# Side-chain substitutions in a nanobody designed against a Spiroplasma peroxiredoxin

The target was a thioredoxin-dependent peroxiredoxin from Spiroplasma, or possibly one domain of it: MNWKTKKYMLENSESKMLSELTGQKGLVLFFYPVANADHCAMELKAYEKKAMAINDKGYNVVGVSRDSVPEQEKFAKSCMINFSLISDSDLTLHNEFKVITSTEPAEEDRSTFILDNNLNVLHELRSVDTSSHIDEVIMKL

The starting binder was a nanobody (VHH) of 115 residues: QVQLVESGGALVQPGGSLRLSCAASGFTFSKRNMRWYRQAPGKEREWVAGMWRDGSLTSYEDSVKGRFTISRDDARNTVYLQMNSLKPEDTAVYYCNVYVGRFYWGQGTQVTVSS

Modelled complex:
Amino acid sequence: MNWKTKKYMLENSESKMLSELTGQKGLVLFFYPVANADHCAMELKAYEKKAMAINDKGYNVVGVSRDSVPEQEKFAKSCMINFSLISDSDLTLHNEFKVITSTEPAEEDRSTFILDNNLNVLHELRSVDTSSHIDEVIMKL
Amino acid sequence: QVQLVESGGALVQPGGSLRLSCAASGFTFSKRNMRWYRQAPGKEREWVAGMWRDGSLTSYEDSVKGRFTISRDDARNTVYLQMNSLKPEDTAVYYCNVYVGRFYWGQGTQVTVSS
């Protein structure tokens, strides 16, 4: 299935294509390894604090992990975030963006991608931490 | 269309109180999270308070905990921010915010805390 036309389950149980989640200019798509982990919560909260600045530049923010819809909803609530979280349980986006680093044990690279509103990748930030990469994302918008 | 209109901003002395309102329309209010942000002169807009869509959870930025209270009235499609013990550093334009497929913002209301 083409990853650009596939519908993905969100944390609120809605089903959307990525094109329905873009802003006026594009999308900031960030992958985090596991819902409800401390480092991932730090990243979500940091994106939430910057979400308006990102939106003012024409971009929406969307998080992605392999966790189930209920796990993603719990995570969104505990972090009080408003942007969407995708439950990529079949790994379609993980495989397309090549963020899987190991299958035994399953491991994912913390990565952020900046896409335009046609879903072309403009920038890739791989192996990022939670403390500084969001400022770099904003500089590239 | 989604519309948010903030009101209640004013000039107050330190230690005073204000209650901000945000009237919402164009979406099913009871099914959406509501949030308050603020932007002080020369600073980035920052999150202040949030309320989960079912009303069961509220959260606050550390500097306002114990002084500010977010609440909602689903019958009036309105979210409130009660601000007590106001300080000069609370001076900012206050915005309410909702996500309905994308982020929407109000025009903001000015709060000035000065003697």

Residues are numbered sequentially along each chain, not by an antibody scheme. All structures and binding outcomes described here are computational predictions, not measurements.

The site centred on a target loop running from Met80 to Phe83, flanked by two helical patches. The binder's CDR2 faced the patch bearing Glu73, Ala76 and Lys77, while CDR3 and the framework met the patch bearing Ala51, Met52 and Asn55. Each mutant was built from, and compared with, the best design so far, termed the incumbent.

## 1. D54Y

D54Y, within the binder's CDR2, was predicted to disfavor binding strongly. Asp54 had formed a salt bridge with the target's Lys77. Tyrosine removed the charge and added bulk, either of which may have mattered, but the mutant could not be placed reliably on the target. Asp54 was retained.

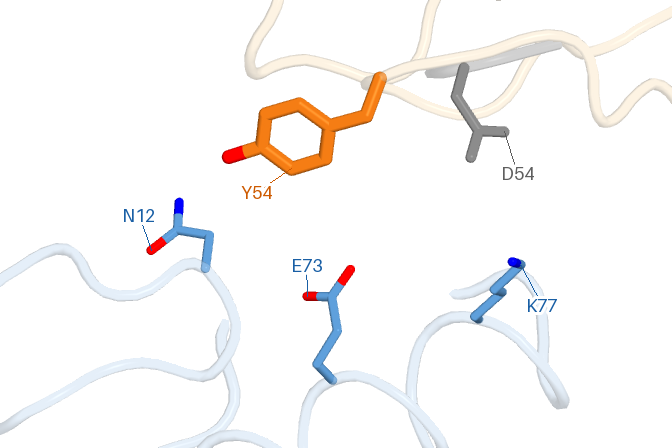
D54Y beside target Asn12, Glu73 and Lys77, with the old side chain gray, the new one orange and target residues blue, as in all close-ups. In every panel, a dashed line is a polar contact in that particular model; only those that persist from model to model count as bonds in the text.

## 2. G101F

With G101F in CDR3, predicted binding improved. Gly101 had only grazed the target's Asn60. Phe101 packed against target Leu10, Glu14, Lys16 and Leu21, and its backbone hydrogen-bonded to Asn60. The ring probably buried a nonpolar patch that glycine, lacking a side chain, had left uncovered. This mutant became the incumbent.

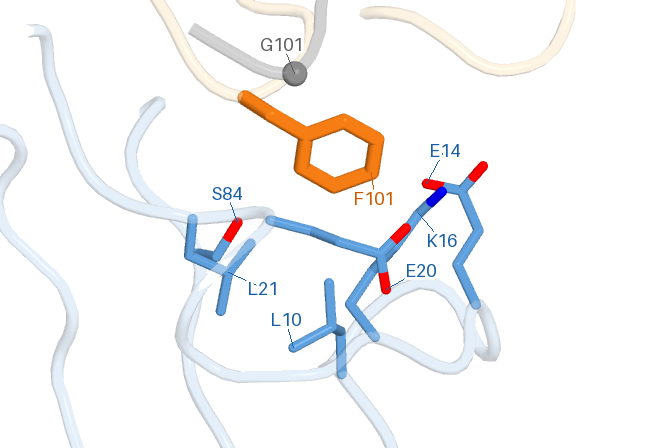
G101F with target Leu10, Glu14, Lys16 and Leu21.

## 3. G50M and W52E

For G50M and W52E together, the computed outcome was strongly negative. In CDR2, Gly50 had lain just within reach of the target's Met80, and Trp52 had rested on target Ala76 and Lys77. No dependable complex emerged. Exchanging a broad aromatic surface for a carboxylate was a plausible cause, though the substitutions were not separated. Both were discarded.

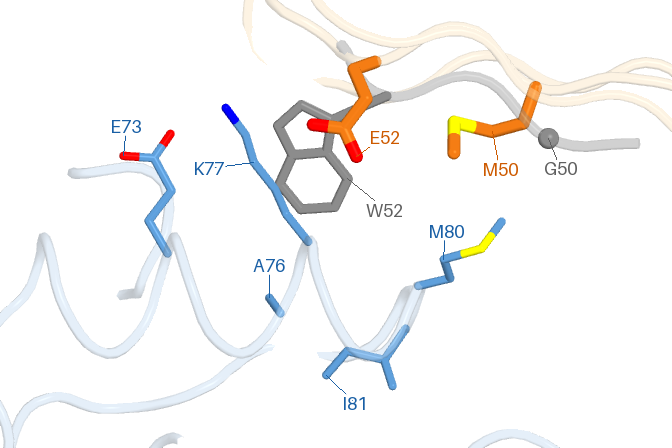
W52E and G50M near target Glu73, Ala76, Lys77 and Met80.

## 4. R32Y and G50I

When R32Y and G50I were introduced, predicted affinity rose. In CDR1, Arg32 had formed a salt bridge with the target's Glu14, whereas Tyr32 both hydrogen-bonded to that residue and packed against it. Ile50 only brushed target Met80 and Asn82. Elsewhere, the binder's Lys31 gained a backbone hydrogen bond to target Asn12 and Trp52 engaged target Glu73, while Leu57 lost its packing on Met80. Neither substitution could be credited alone, and both were carried forward.

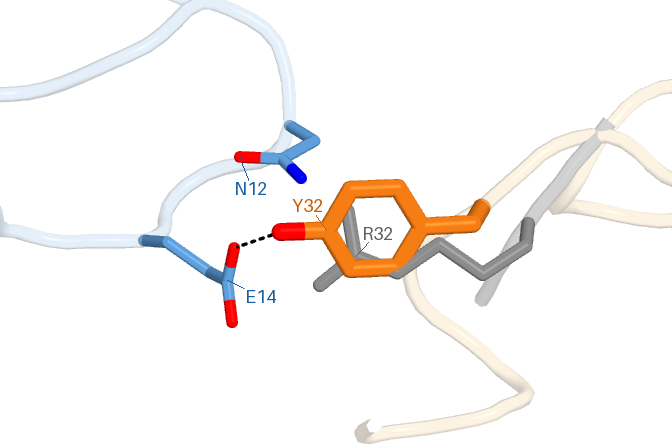
R32Y beside target Asn12 and Glu14.

## 5. N33K

The N33K mutant was modelled to associate far less readily than the incumbent. Asn33, in CDR1, had made only light contact with the target's Ile81 and Asn82, yet lysine left the model without a credible binding arrangement. A long, charged side chain may not have fitted so close to the central loop. Asn33 stayed.

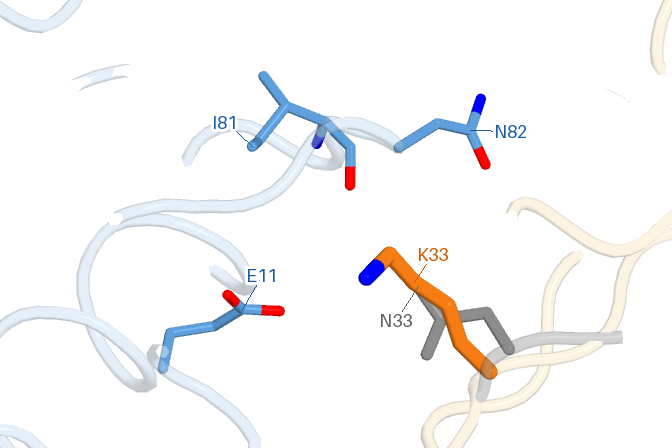
N33K with target Glu11, Ile81 and Asn82.

## 6. R53Y and R102F

According to the prediction, the mutant carrying R53Y and R102F bound worse than the incumbent. Arg53, in CDR2, had formed salt bridges with the target's Glu11 and Glu73. Tyr53 gave these up, but packed on Asn12 and Glu73 and hydrogen-bonded to the latter. In CDR3, Arg102 had skimmed a largely polar target surface around Gln24, while Phe102 packed on Gly23, Asn55 and Gly58. Removing two positive charges may have cost more than the rings supplied. The pair was rejected.

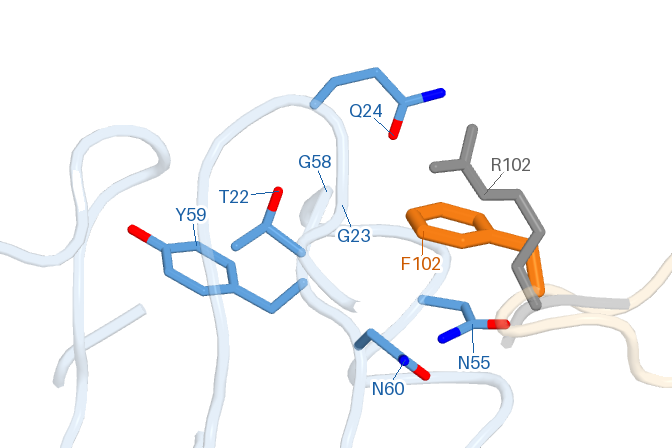
R102F among target Gly23, Gln24, Asn55, Gly58 and Asn60.

## 7. I50G and R102K

I50G and R102K, in CDR2 and CDR3, were predicted to disfavor binding. Gly50 made no persistent target contact, and Lys102, like arginine, touched the surface only lightly. Further away, the binder's Lys31 and Trp52 lost hydrogen bonds to target Asn12 and Glu73, and Tyr32 lost its packing on Glu14. Because the charge at 102 was preserved, side-chain size or shape at either position may have mattered. The incumbent stood.

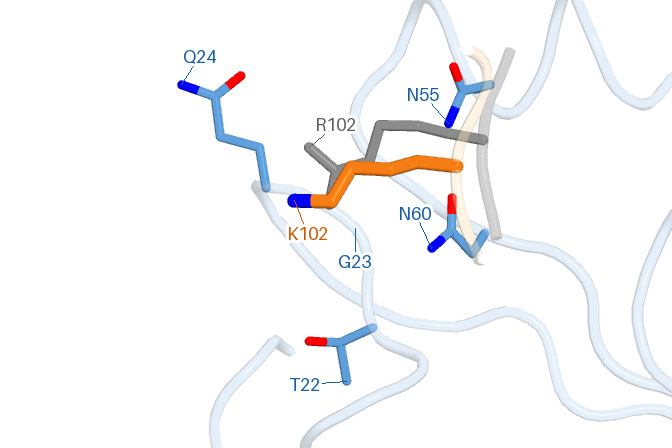
R102K near target Thr22, Gly23, Gln24, Asn55 and Asn60.

## 8. I50G and F101G

With I50G and F101G, predicted binding weakened sharply. Gly50 again lacked lasting contacts. Gly101 kept the backbone hydrogen bond to the target's Asn60 but surrendered the packing on Leu10, Lys16 and Leu21. The drop exceeded that of the previous mutant, which also carried I50G, consistent with the phenylalanine ring contributing more than its backbone bond. Neither reversion was kept.

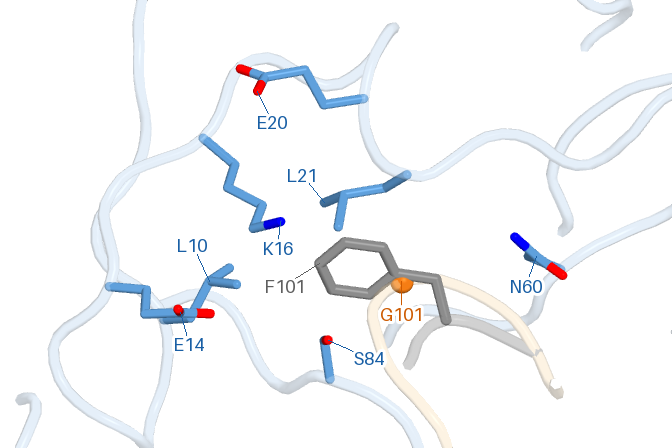
F101G with target Leu10, Lys16, Leu21 and Asn60.

## 9. K31E and Y99I

Computed against the incumbent, K31E with Y99I was strongly negative for binding. Lys31 had hydrogen-bonded to the target's Asn12 and packed on Glu14, while Tyr99, in CDR3, had covered target Asn82 and Phe83. The mutant had no trustworthy bound structure. Glutamate might have been repelled by Glu14, or the β-branched isoleucine might have fitted poorly. Both substitutions were dropped.

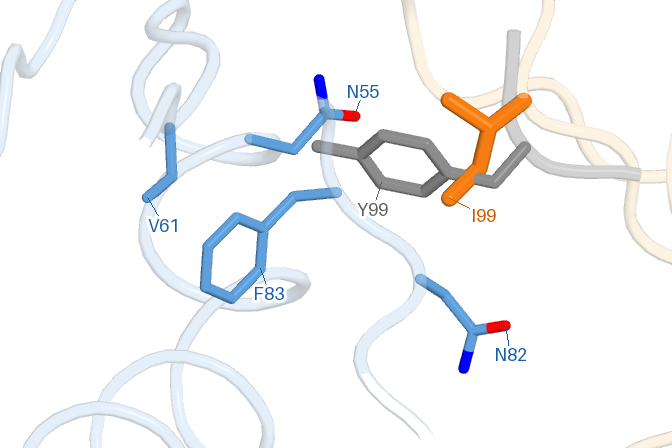
Y99I near target Asn55, Val61, Asn82 and Phe83.

## 10. R35Q, I50F and R53Y

When R35Q, I50F and R53Y were put into the binder, predicted affinity rose. Gln35, in CDR1, gave up arginine's salt bridge with the target's Glu48 and scarcely reached Asn82. Phe50 packed on target Met80, which isoleucine had only brushed, and Tyr53 again traded salt bridges for packing and a hydrogen bond to Glu73. The binder's Asn33 gained a hydrogen bond to the backbone of target Ile81 and Leu57 returned to Met80, while Asp54 lost its salt bridge with Lys77.

Closer packing around the central loop may have outweighed the lost ion pairs. Individual contributions were unresolved, but the reappearance of R53Y showed that it could be accommodated. All three substitutions entered the incumbent.

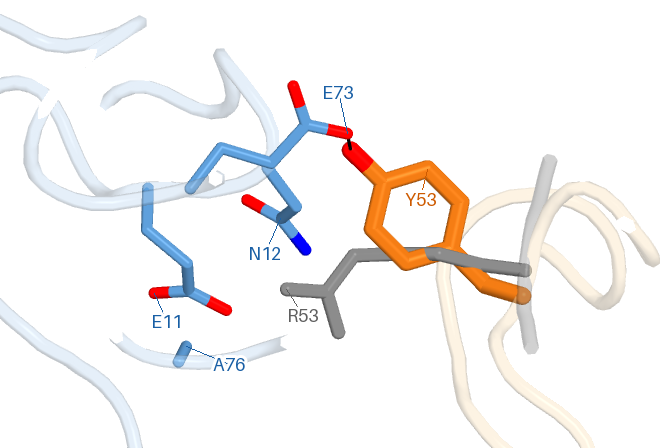
R53Y with target Glu11, Asn12, Glu73 and Ala76.

## 11. T28N

The T28N mutant was modelled to associate about as readily as the incumbent. Threonine and asparagine alike made only glancing contact with the target's Glu14, suggesting that this CDR1 position was peripheral. Thr28 was retained.

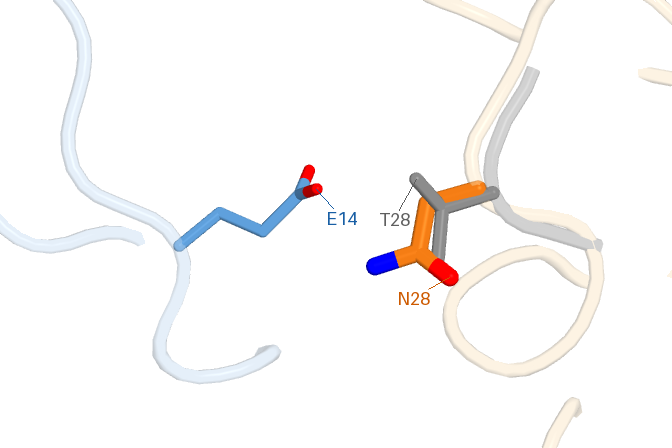
T28N beside target Glu14.

## 12. Y32H and F103N

The mutant combining Y32H and F103N was predicted to bind far worse than the incumbent. His32 lost tyrosine's hydrogen bond and packing with the target's Glu14. In CDR3, Asn103 still met target Met52 and hydrogen-bonded to Asn55, but no longer covered Ala51 as phenylalanine had. The binder's Lys31 and Phe101 also lost packing on target Glu14 and Leu10, respectively. The smaller, more polar side chains probably buried too little surface, and neither was adopted.

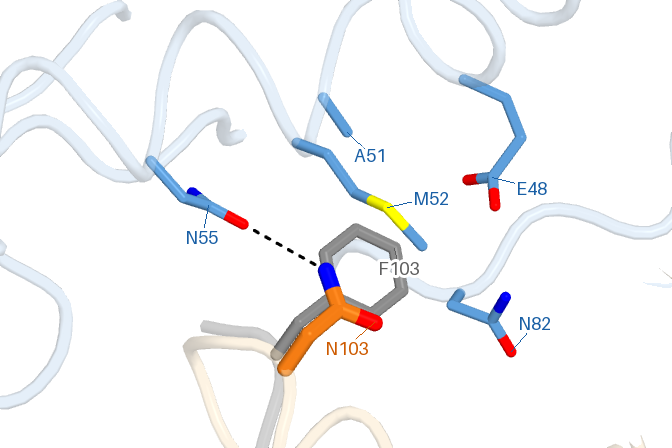
F103N near target Ala51, Met52, Asn55 and Asn82.

## 13. W52Q

W52Q, within CDR2, strongly disfavored predicted binding. Trp52 had packed on the target's Ala76 and Lys77, whereas glutamine reached only Lys77. New contacts from the binder's Tyr53 and Asp54 to Lys77, including a salt bridge, did not compensate. As a single substitution, this supported the inference that the indole's broad surface mattered against this helix. Trp52 stayed.

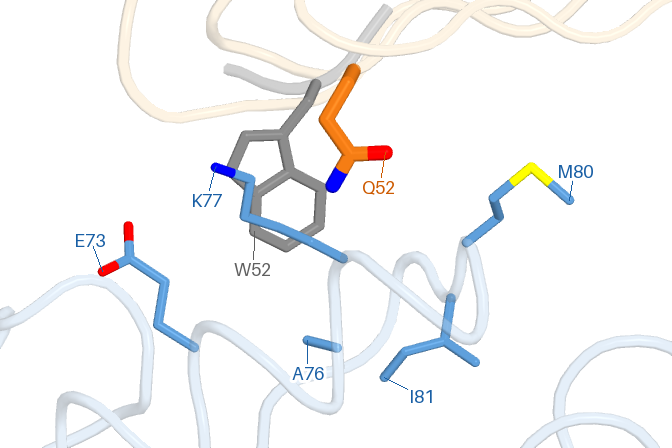
W52Q with target Glu73, Ala76, Lys77 and Met80.

## 14. F50W and Y99L

With F50W and Y99L, predicted binding improved. Trp50 kept the packing on the target's Met80 and added a hydrogen bond to Asn82, which a phenyl ring cannot donate. Leu99 covered target Asn82 and Phe83 as tyrosine had. The binder's Arg102 and Phe103 gained packing on target Gly23 and Asn55, respectively, while Phe101 lost its backbone bond to Asn60. The gain belonged to the pair, which was carried forward.

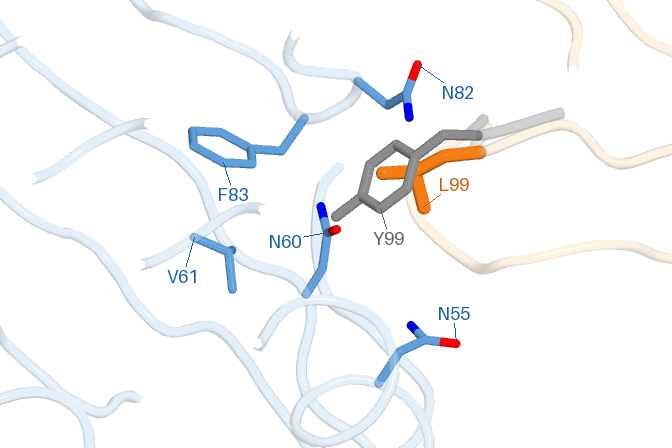
Y99L among target Asn55, Asn60, Asn82 and Phe83.

## 15. S56A and L99H

For S56A with L99H, the computed outcome was essentially flat. Ala56, in CDR2, lost serine's hydrogen bond to the target's Lys77, although the binder's Asp54 regained its salt bridge there. His99 kept the packing on target Asn82 and Phe83 and added hydrogen bonds to Asn60 and the Asn82 backbone. These changes may have cancelled, or may each have mattered little. The incumbent was unchanged.

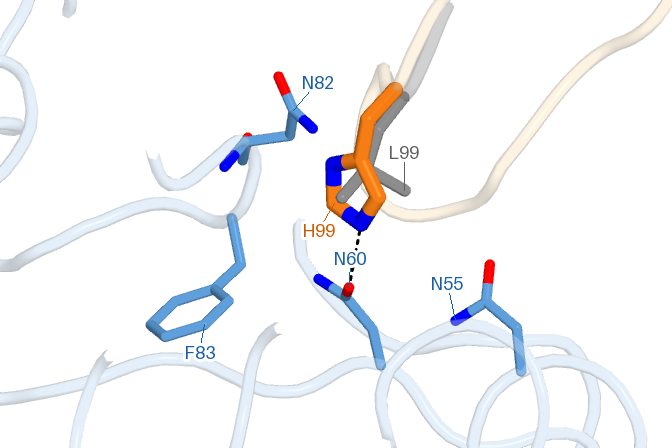
L99H with target Asn55, Asn60, Asn82 and Phe83.

## 16. W50F and Y53S

When W50F and Y53S were introduced, predicted affinity fell. Phe50 packed on the target's Met80 and Asn82 but lacked tryptophan's hydrogen bond. Ser53, apparently too short, lost tyrosine's contacts with target Asn12 and Glu73. The binder's Asn33 also lost its bond to the backbone of target Ile81. Either substitution could have contributed, and neither was kept.

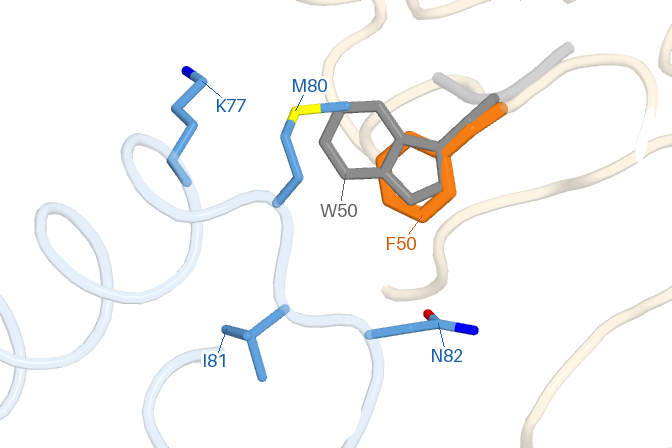
W50F near target Lys77, Met80, Ile81 and Asn82.

## The resulting design and the preferences of the site

The best design overall was the mutant from section 14, which differed from the start by R32Y, R35Q, G50W, R53Y, Y99L and G101F. It was predicted to bind far better than the starting nanobody, with a confidently modelled interface.

Its sequence was: QVQLVESGGALVQPGGSLRLSCAASGFTFSKYNMQWYRQAPGKEREWVAWMWYDGSLTSYEDSVKGRFTISRDDARNTVYLQMNSLKPEDTAVYYCNVLVFRFYWGQGTQVTVSS

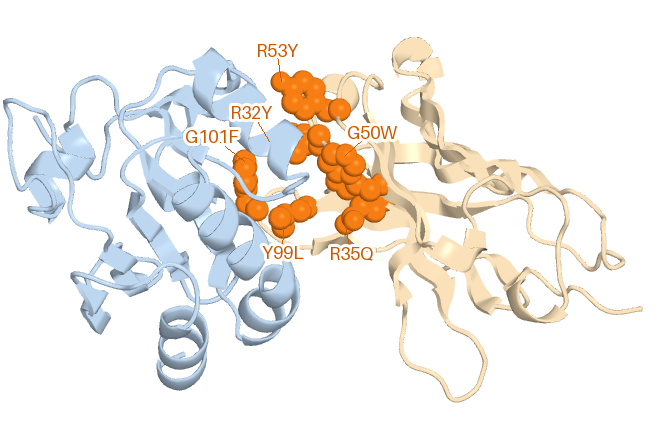
The whole final complex, with the target pale blue, the binder pale orange and side chains that differ from the start shown as orange spheres.

The predictions favored large aromatic side chains across this site. The clearest evidence, from single substitutions, supported binder Phe101 on the target's Leu10, Lys16 and Leu21, and Trp52 on Ala76 and Lys77. Combined substitutions supported Trp50 at target Met80 and Asn82, Tyr32 at Glu14, and Phe103 on Ala51 and Met52. Binder Tyr53 served at target Asn12 and Glu73. Position 99 packed on target Asn82 and Phe83 with tyrosine, leucine or histidine, and position 28 accepted either polar residue tried.

The predictions also favored keeping the binder's small polar Asn33 and Asp54 and, less certainly, Lys31 and Arg102. They argued against lysine at 33, tyrosine at 54, and replacing the contacting rings at 32, 52, 53, 101 and 103 with glycine or smaller polar side chains. Salt bridges were not always worth preserving: the favored designs gave up several while gaining close packing and hydrogen bonds.